The target is a DUF4253 domain-containing protein from Cyanophyceae, possibly a single domain of it: MINLEQFRQEMEDWIINVVSIPNPLTGNFPPCPYAKAAWLNNRVSLRWFHGPELPELLMEQIKTWNDDFEMVLFGCDPQNLDAQTLEKYITEANYILPEHDLVALASPHPDKEYNTNNANNVNDVIITHPKYVLASVQSFSQLQEASDELFRLGYFQYWSEEKLAVMKAERASR

The starting design is a minibinder of 70 residues: SKKFFIYVEFFKDNSYLIHYKEKTKDKDKKLYFSPEDASSKEKIIAAFYKNLTEDEVEALLERFAPRFKN

Predicted complex (target, then binder):
Amino acid sequence: MINLEQFRQEMEDWIINVVSIPNPLTGNFPPCPYAKAAWLNNRVSLRWFHGPELPELLMEQIKTWNDDFEMVLFGCDPQNLDAQTLEKYITEANYILPEHDLVALASPHPDKEYNTNNANNVNDVIITHPKYVLASVQSFSQLQEASDELFRLGYFQYWSEEKLAVMKAERASR
Amino acid sequence: SKKFFIYVEFFKDNSYLIHYKEKTKDKDKKLYFSPEDASSKEKIIAAFYKNLTEDEVEALLERFAPRFKN
């Protein structure tokens, strides 16, 4: 099937050739420094879904989480899941998932408009896939460990104070 | 009408597994497509009608119709 194979190929290309490549706009760090290694070592489980099913798919990971994977990555058509609903679904999943050492994340929605006068949005623009809504589930403890290392290396120095404060508050509420 | 969860799981060898879940049941249905079979729209549609009820096929086609009709 061309559309499903196209999705797989485009996600592989995005992971290897876009978000894992050092970017001058993020201080020569890759936007997602661990993504290429995880993909090449078969530790990313890629899924396609319709859109409205996302809450149930996120919660299903509690029962089905497999330590062979670092991430389960879900993609869908942006016509089927708007930015506000995506944010709601991620927020609601994170009321429960951390009790099970899991966390839901999403790339910014491809249709999300940024305040282009606000330089603090540069990282969000870089990690936004132009074609797909992307959400994921990861181990919360592994994500925290990776974030602590990246913090020591200076990765977050280009994040806005608001974005960094939100991330710290979400992580600290555990 | 029934509420269904549908998603596709991709594997490294370019095969994939279509998961079909009914909200009221814990058991899902899974349709495996080898890399060769996955390249044939006709084989995929035939597998839907062979393994699923008409309602389940309609739900799949509604969600994936643009991907299978050409």
């Amino acid at each position: 099937m061309i559309n499903l194979e196209q999705f797989r190929q485009e996600m592989e290309d995005w992971i290897i050739n876009v978000v894992s490549i050092p970017n001058p706009l993020t201080g020569n760090f890759p936007p997602c420094p661990y993504a290429k290694a995880a993909w090449l070592n078969n530790r990313v489980s890629l899924r396609w879904f319709h859109g409205p099913e996302l809450p149930e798919l996120l919660m299903e990971q509690i029962k089905t989480w497999n330590d062979d994977f670092e991430m389960v990555l879900f993609g869908c058509d942006p016509q089927n899941l708007d930015a506000q609903t995506l944010e709601k679904y991620i927020t609601e999943a994170n009321y429960i998932l951390p009790e099970h050492d899991l966390v839901a994340l999403a790339s910014p929605h491809p249709d999300k408009e940024y305040n282009t006068n606000n330089a603090n949005n540069v990282n969000d623009v870089i990690i936004t896939h132009p074609k797909y809504v992307l959400a994921s589930v990861q181990s919360f403890s592994q994500l925290q460990e990776a974030s602590d290392e990246l913090f020591r290396l200076g990765y977050f120095q280009y994040w806005s104070e608001e974005k960094l404060a939100v991330m710290k508050a979400e992580r600290a509420s555990r | 009408s029934k509420k269904f969860f549908i998603y596709v799981e991709f594997f490294k060898d370019n095969s994939y597994l279509i998961h079909y879940k009914e909200k009221t049941k814990d058991k899902d249905k899974k349709l495996y497509f080898s890399p060769e079979d996955a390249s044939s729209k006709e084989k995929i549609i035939a597998a839907f009608y062979k393994n699923l009820t008409e309602d389940e096929v309609e739900a799949l086609l509604e969600r994936f119709a643009p991907r299978f009709k050409n």

The site centres on a target strand running from Ser45 to Trp48, followed by a loop carrying Phe49 and His50. The target's N-terminal helix contributes Leu4, Phe7 and Arg8, and another helix presents Glu53, Glu56, Leu57 and Glu60. The binder lays its first strand along the target's, with backbone hydrogen bonds from binder Val8 to target Trp48 and from binder Phe10 to target Leu46. Its third helix reaches over the target's Trp48, His50 and N-terminus.

All the structures and effects on binding described here come from a structure prediction model, not from the bench. Each mutant is compared with its parent, the best design up to that point.

Y16F, in the binder's second strand, is computed to be neutral. Tyr16 rests against target Leu4, and phenylalanine keeps that contact while also reaching target Ile2. The ring seems sufficient for this nonpolar patch, but removing the hydroxyl brings no advantage, so the parent keeps tyrosine.

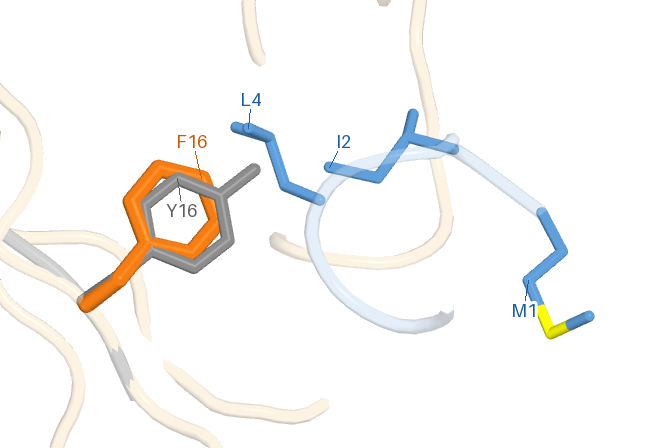
Y16F, with the old side chain in gray, the new one in orange, and target Met1, Ile2 and Leu4 in blue. Here and below, any dashes link polar atoms that lie close in one sampled model; the discussion ignores those that don't recur across predictions.

With F5I, in the first strand, the modelled interface improves. Phe5 lies against Glu53 and Glu56 of the target; isoleucine touches both and adds target Leu57. A compact, branched side chain probably settles more easily against this helix and finds the hydrophobic surface beside the acids. Elsewhere, binder Phe68 picks up target Leu4. This mutant becomes the parent.

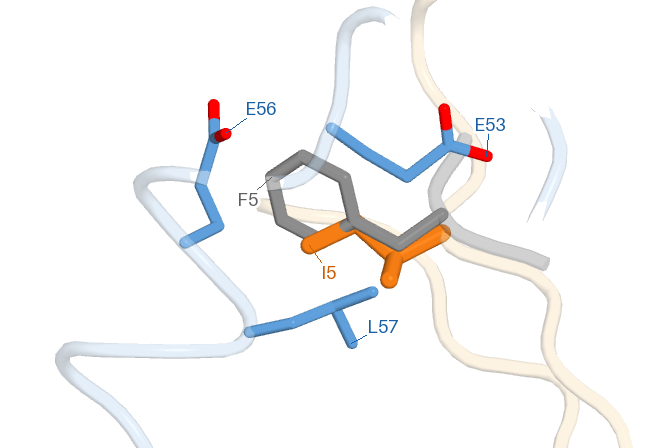
F5I beside target Glu53, Glu56 and Leu57.

Y7F, two residues along the strand, is far inferior by the score. Tyr7 lies across target Arg47, Phe49 and Leu57, whereas the mutant cannot be placed on the target with confidence. Only a hydroxyl has gone, which suggests that a polar tip matters here, although the packing contacts alone do not explain so large a loss. Tyr7 stays.

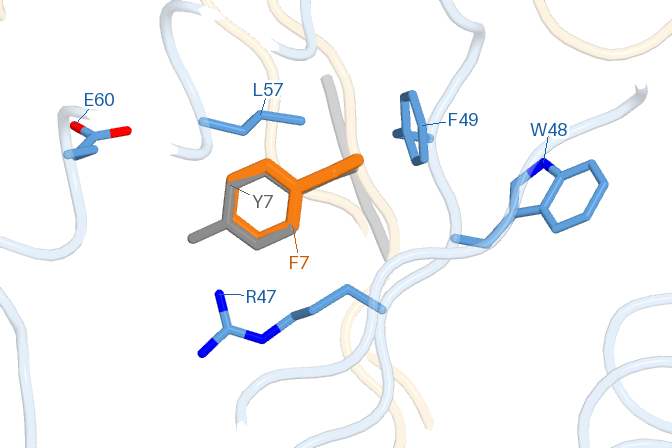
Y7F among target Arg47, Trp48, Phe49, Leu57 and Glu60.

The swap F10D is computed to be strongly unfavorable and is dropped. From the binder's first strand, Phe10 fills the space bounded by target Leu4, Phe7 and Arg8 on the helix and Leu46, Arg47 and Trp48 on the strand. With aspartate, no reliable complex emerges. A short carboxylate would presumably leave much of this largely nonpolar pocket empty and give up its water for little return.

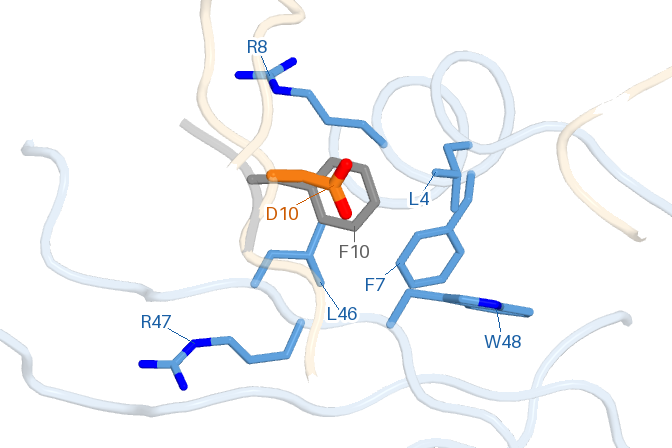
F10D laid onto the parent's pose, with target Leu4, Phe7, Arg8, Leu46, Arg47 and Trp48.

I5V leaves the modelled interface about as good as before. Valine is a carbon shorter, yet it meets the same target residues, Glu53, Glu56 and Leu57, so either beta-branched side chain appears to serve. In this mutant Asp28, in a binder loop, also comes near the like charge of target Glu60. The parent retains Ile5.

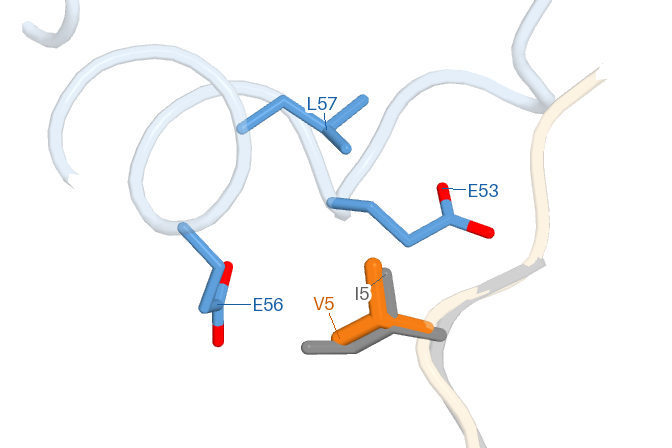
I5V with target Glu53, Glu56 and Leu57.

With Y7H, the modelled interface deteriorates sharply. Tyrosine's packing against target Arg47, Phe49 and Leu57 gives way to an uncertain placement of the whole binder. Histidine is both aromatic and polar, but its smaller ring probably cannot cover the same surface or put a polar atom as far out as the tyrosine hydroxyl. The swap is not kept.

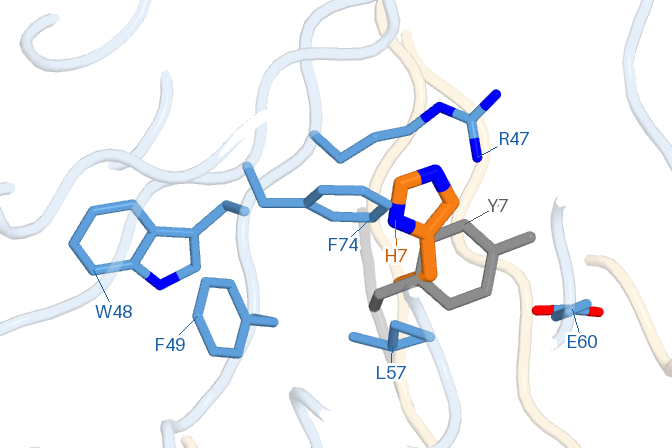
Y7H superposed on the parent's pose, near target Arg47, Phe49, Leu57 and Phe74.

F10P is far inferior to the parent by the score, and it too is set aside. There is no dependable bound arrangement to inspect, but the chemistry suggests a double cost. Proline lacks the reach of phenylalanine toward target Leu4, Phe7 and Arg8. It also has no amide hydrogen and restricts the backbone, just where the binder's strand pairs with target Leu46.

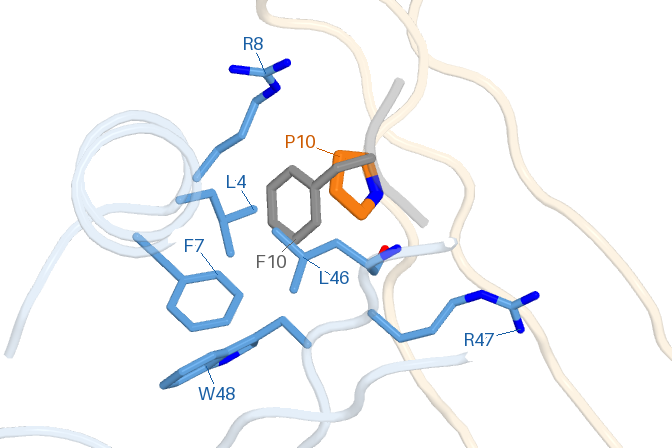
F10P laid onto the parent's pose, among target Leu4, Phe7, Arg8 and Leu46.

R67I, in the binder's third helix, comes out level by the score. In the current parent, Arg67 touches target Ile2, Asn3, Leu4 and Trp48, hydrogen-bonds to the backbone of that Ile2 and Leu4, and forms a salt bridge with target Asp77. Isoleucine keeps only the packing against Asn3 and Leu4. Since so much can go without a penalty, arginine's polar contacts may bring little net gain, as is common where water competes for them. The parent is unchanged.

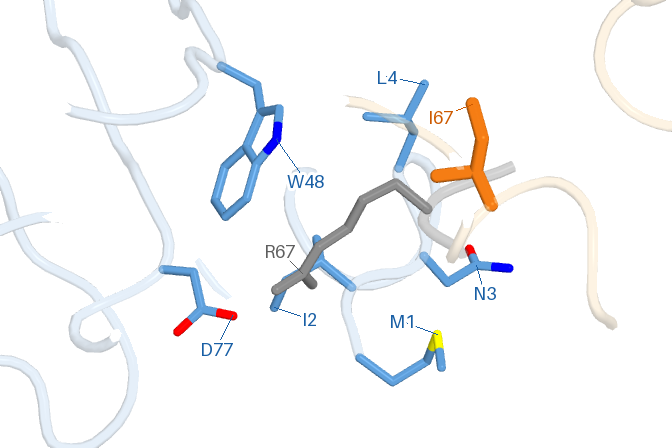
R67I with target Ile2, Asn3, Leu4, Trp48 and Asp77.

E9W, in the first strand, is computed to be very unfavorable. Glu9 lies along target Arg47 and pairs with its charge, while the tryptophan mutant has no convincing docked position. The indole removes the acid and may also crowd the paired strands, and this swap cannot separate the two effects. Glutamate is retained.

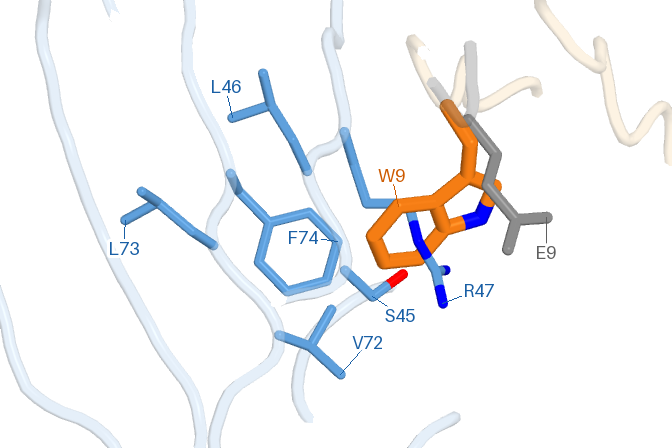
E9W overlaid on the parent's pose, beside target Ser45, Leu46, Arg47 and Phe74.

R63F, in the third helix, is superior by the score. Arg63 leans on target His50 and makes a salt bridge with target Glu53. Phenylalanine gives up the bridge and sits against target Trp48, Phe49 and His50, an aromatic stretch that plausibly suits a ring better than a charge. Its neighbour, binder Phe64, shifts from target Trp48 and Phe49 to target Leu4, and binder Lys23 loses its salt bridge with target Glu56. The predicted gain comes despite those lost ion pairs, and Phe63 is carried forward.

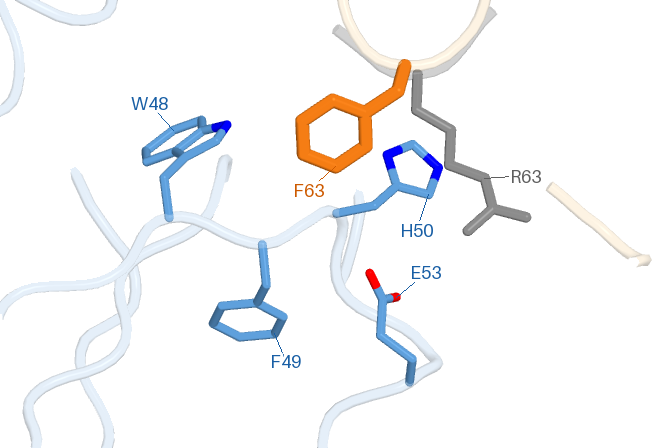
R63F next to target Trp48, Phe49, His50 and Glu53.

On this new parent, Y7E is computed to be unfavorable. Glutamate still touches target Arg47 and Leu57 and adds a salt bridge to the arginine, but tyrosine's contact with target Phe49 disappears. Binder Glu9 gains packing against target Arg47, while binder Phe10 loses target Arg8. The ion pair seems to compensate only partly for the missing ring, so Tyr7 remains.

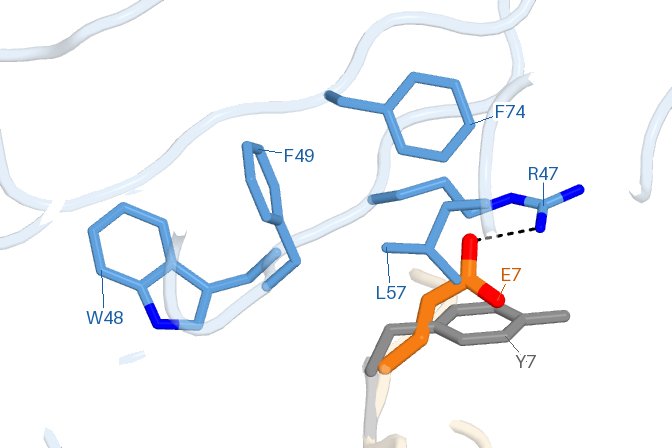
Y7E with target Arg47, Trp48, Phe49, Leu57 and Phe74.

F11A makes no appreciable difference to the score. At the end of the binder's first strand, Phe11 only grazes target Arg8, and alanine has no consistent partner. Binder Tyr16 gains a hydrogen bond to target Glu5, and binder Phe64 lets go of target Leu4. The ring at position 11 apparently contributes little to the interface, though the parent keeps it.

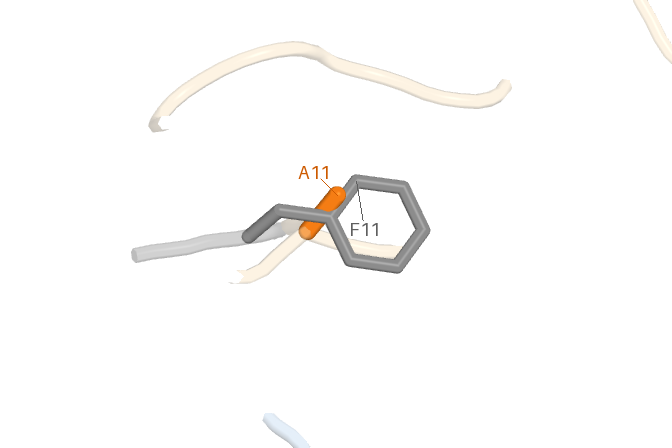
F11A, with no target residue near enough to be drawn.

With R67L, the modelled interface improves. Arg67 in this parent contacts only Asn3 and Trp48 of the target; leucine holds both and extends to target Ile2 and Leu4. A hydrophobic residue makes sense on that surface, but isoleucine was neutral, so shape may count too. Leucine branches farther from the backbone, favors a helix, and reaches the tryptophan that isoleucine missed. The two swaps were made on different parents, which limits the comparison. Leu67 joins the parent.

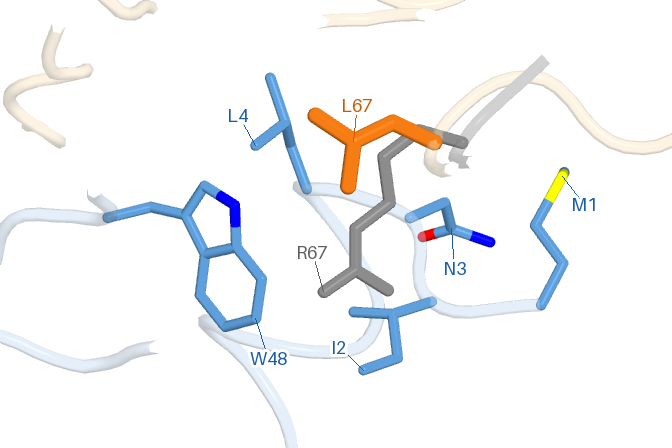
R67L alongside target Met1, Ile2, Asn3, Leu4 and Trp48.

V8I, in the middle of the paired strand, is computed to be about equivalent to the parent. Both residues touch target Leu4 and keep the backbone hydrogen bond with target Trp48, and isoleucine adds some packing against that tryptophan. Valine seems already to supply what matters here, and it stays.

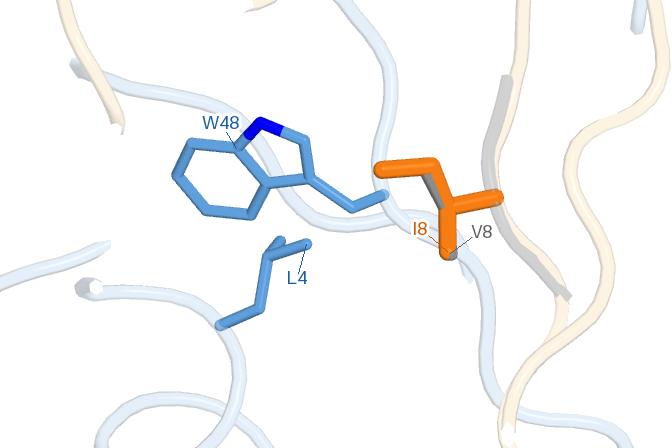
V8I with target Leu4 and Trp48.

F63Y makes the modelled interface deteriorate severely. Phe63 contacts target Trp48, Phe49 and His50. Tyrosine loses Phe49 and forms a hydrogen bond to the backbone of target Trp48, while binder Glu9 gains one to target Ser45. Accommodating the hydroxyl may displace the ring or cost more in lost hydration than the bond repays, though the contacts hardly account for the size of the drop. Phe63 is kept.

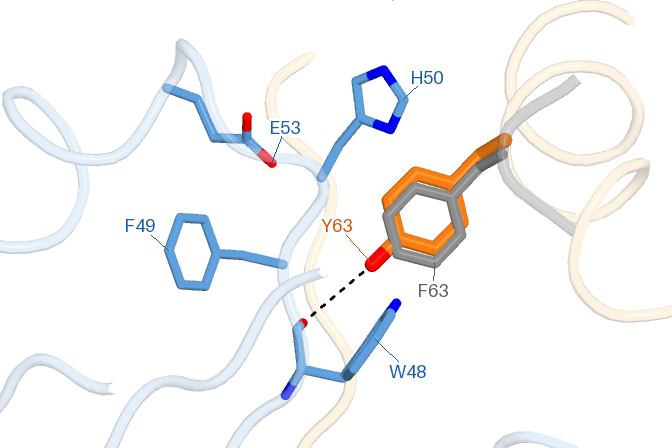
F63Y beside target Trp48, Phe49, His50 and Glu53.

F10I is computed to be favorable. Isoleucine gives up phenylalanine's packing against target Leu46, Arg47 and Trp48, but keeps target Leu4, Phe7 and Arg8 and the backbone bond to Leu46. Nearby, binder Glu9 hydrogen-bonds to target Ser45, binder Lys12 does so to target Asn42, and binder Asn14 meets target Glu5. A smaller hydrophobic residue with a strong preference for strands may let this end of the binder seat more snugly. The swap is adopted.

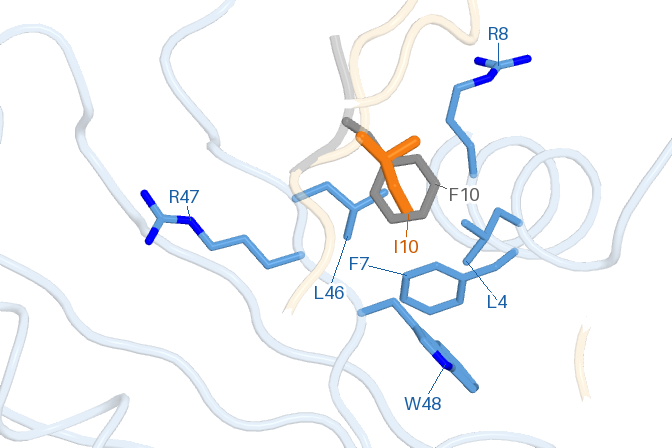
F10I among target Leu4, Phe7, Arg8, Leu46, Arg47 and Trp48.

The best design of the series carries F5I, F10I, R63F and R67L, and is far superior to the start by the score: SKKFIIYVEIFKDNSYLIHYKEKTKDKDKKLYFSPEDASSKEKIIAAFYKNLTEDEVEALLEFFAPLFKN

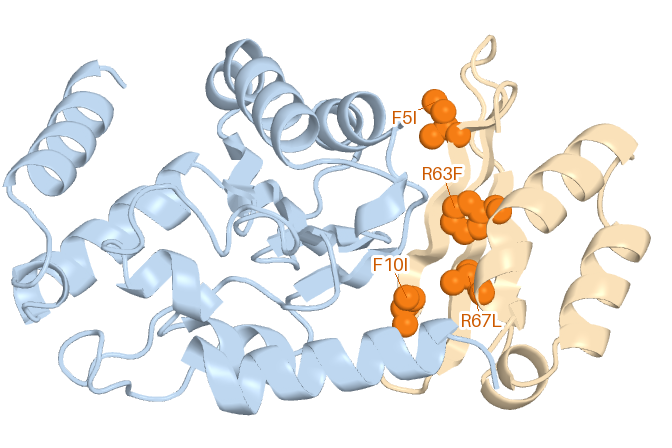
The whole final complex, with the target in pale blue, the binder in pale orange, and side chains that differ from the start as orange spheres.

This complex is predicted with confidence, and it shows what the predictions favor against this target. The foundation is a binder strand paired through positions 8 and 10 with the backbone of target Trp48 and Leu46. Branched hydrophobic side chains suit that strand: isoleucine or valine at 5 to reach target Leu57, either one at 8 against target Leu4, and isoleucine at 10 facing the target's N-terminal helix. Between them, the predictions favor tyrosine at 7, which in the final model both packs against and hydrogen-bonds to target Arg47, and glutamate at 9, which ends up bonded to target Ser45.

On the binder's third helix, they favor phenylalanine at 63 against the target's aromatic stretch and leucine at 67 over target Leu4 and Trp48, each in preference to arginine. Binder positions 11 and 16 tolerate the swaps tried. The things to avoid, by these predictions, are aspartate or proline at 10, tryptophan at 9, and phenylalanine, histidine or glutamate at 7. Hydroxyls deserve particular care, since removing one at 7 and adding one at 63 each carry a large computed cost.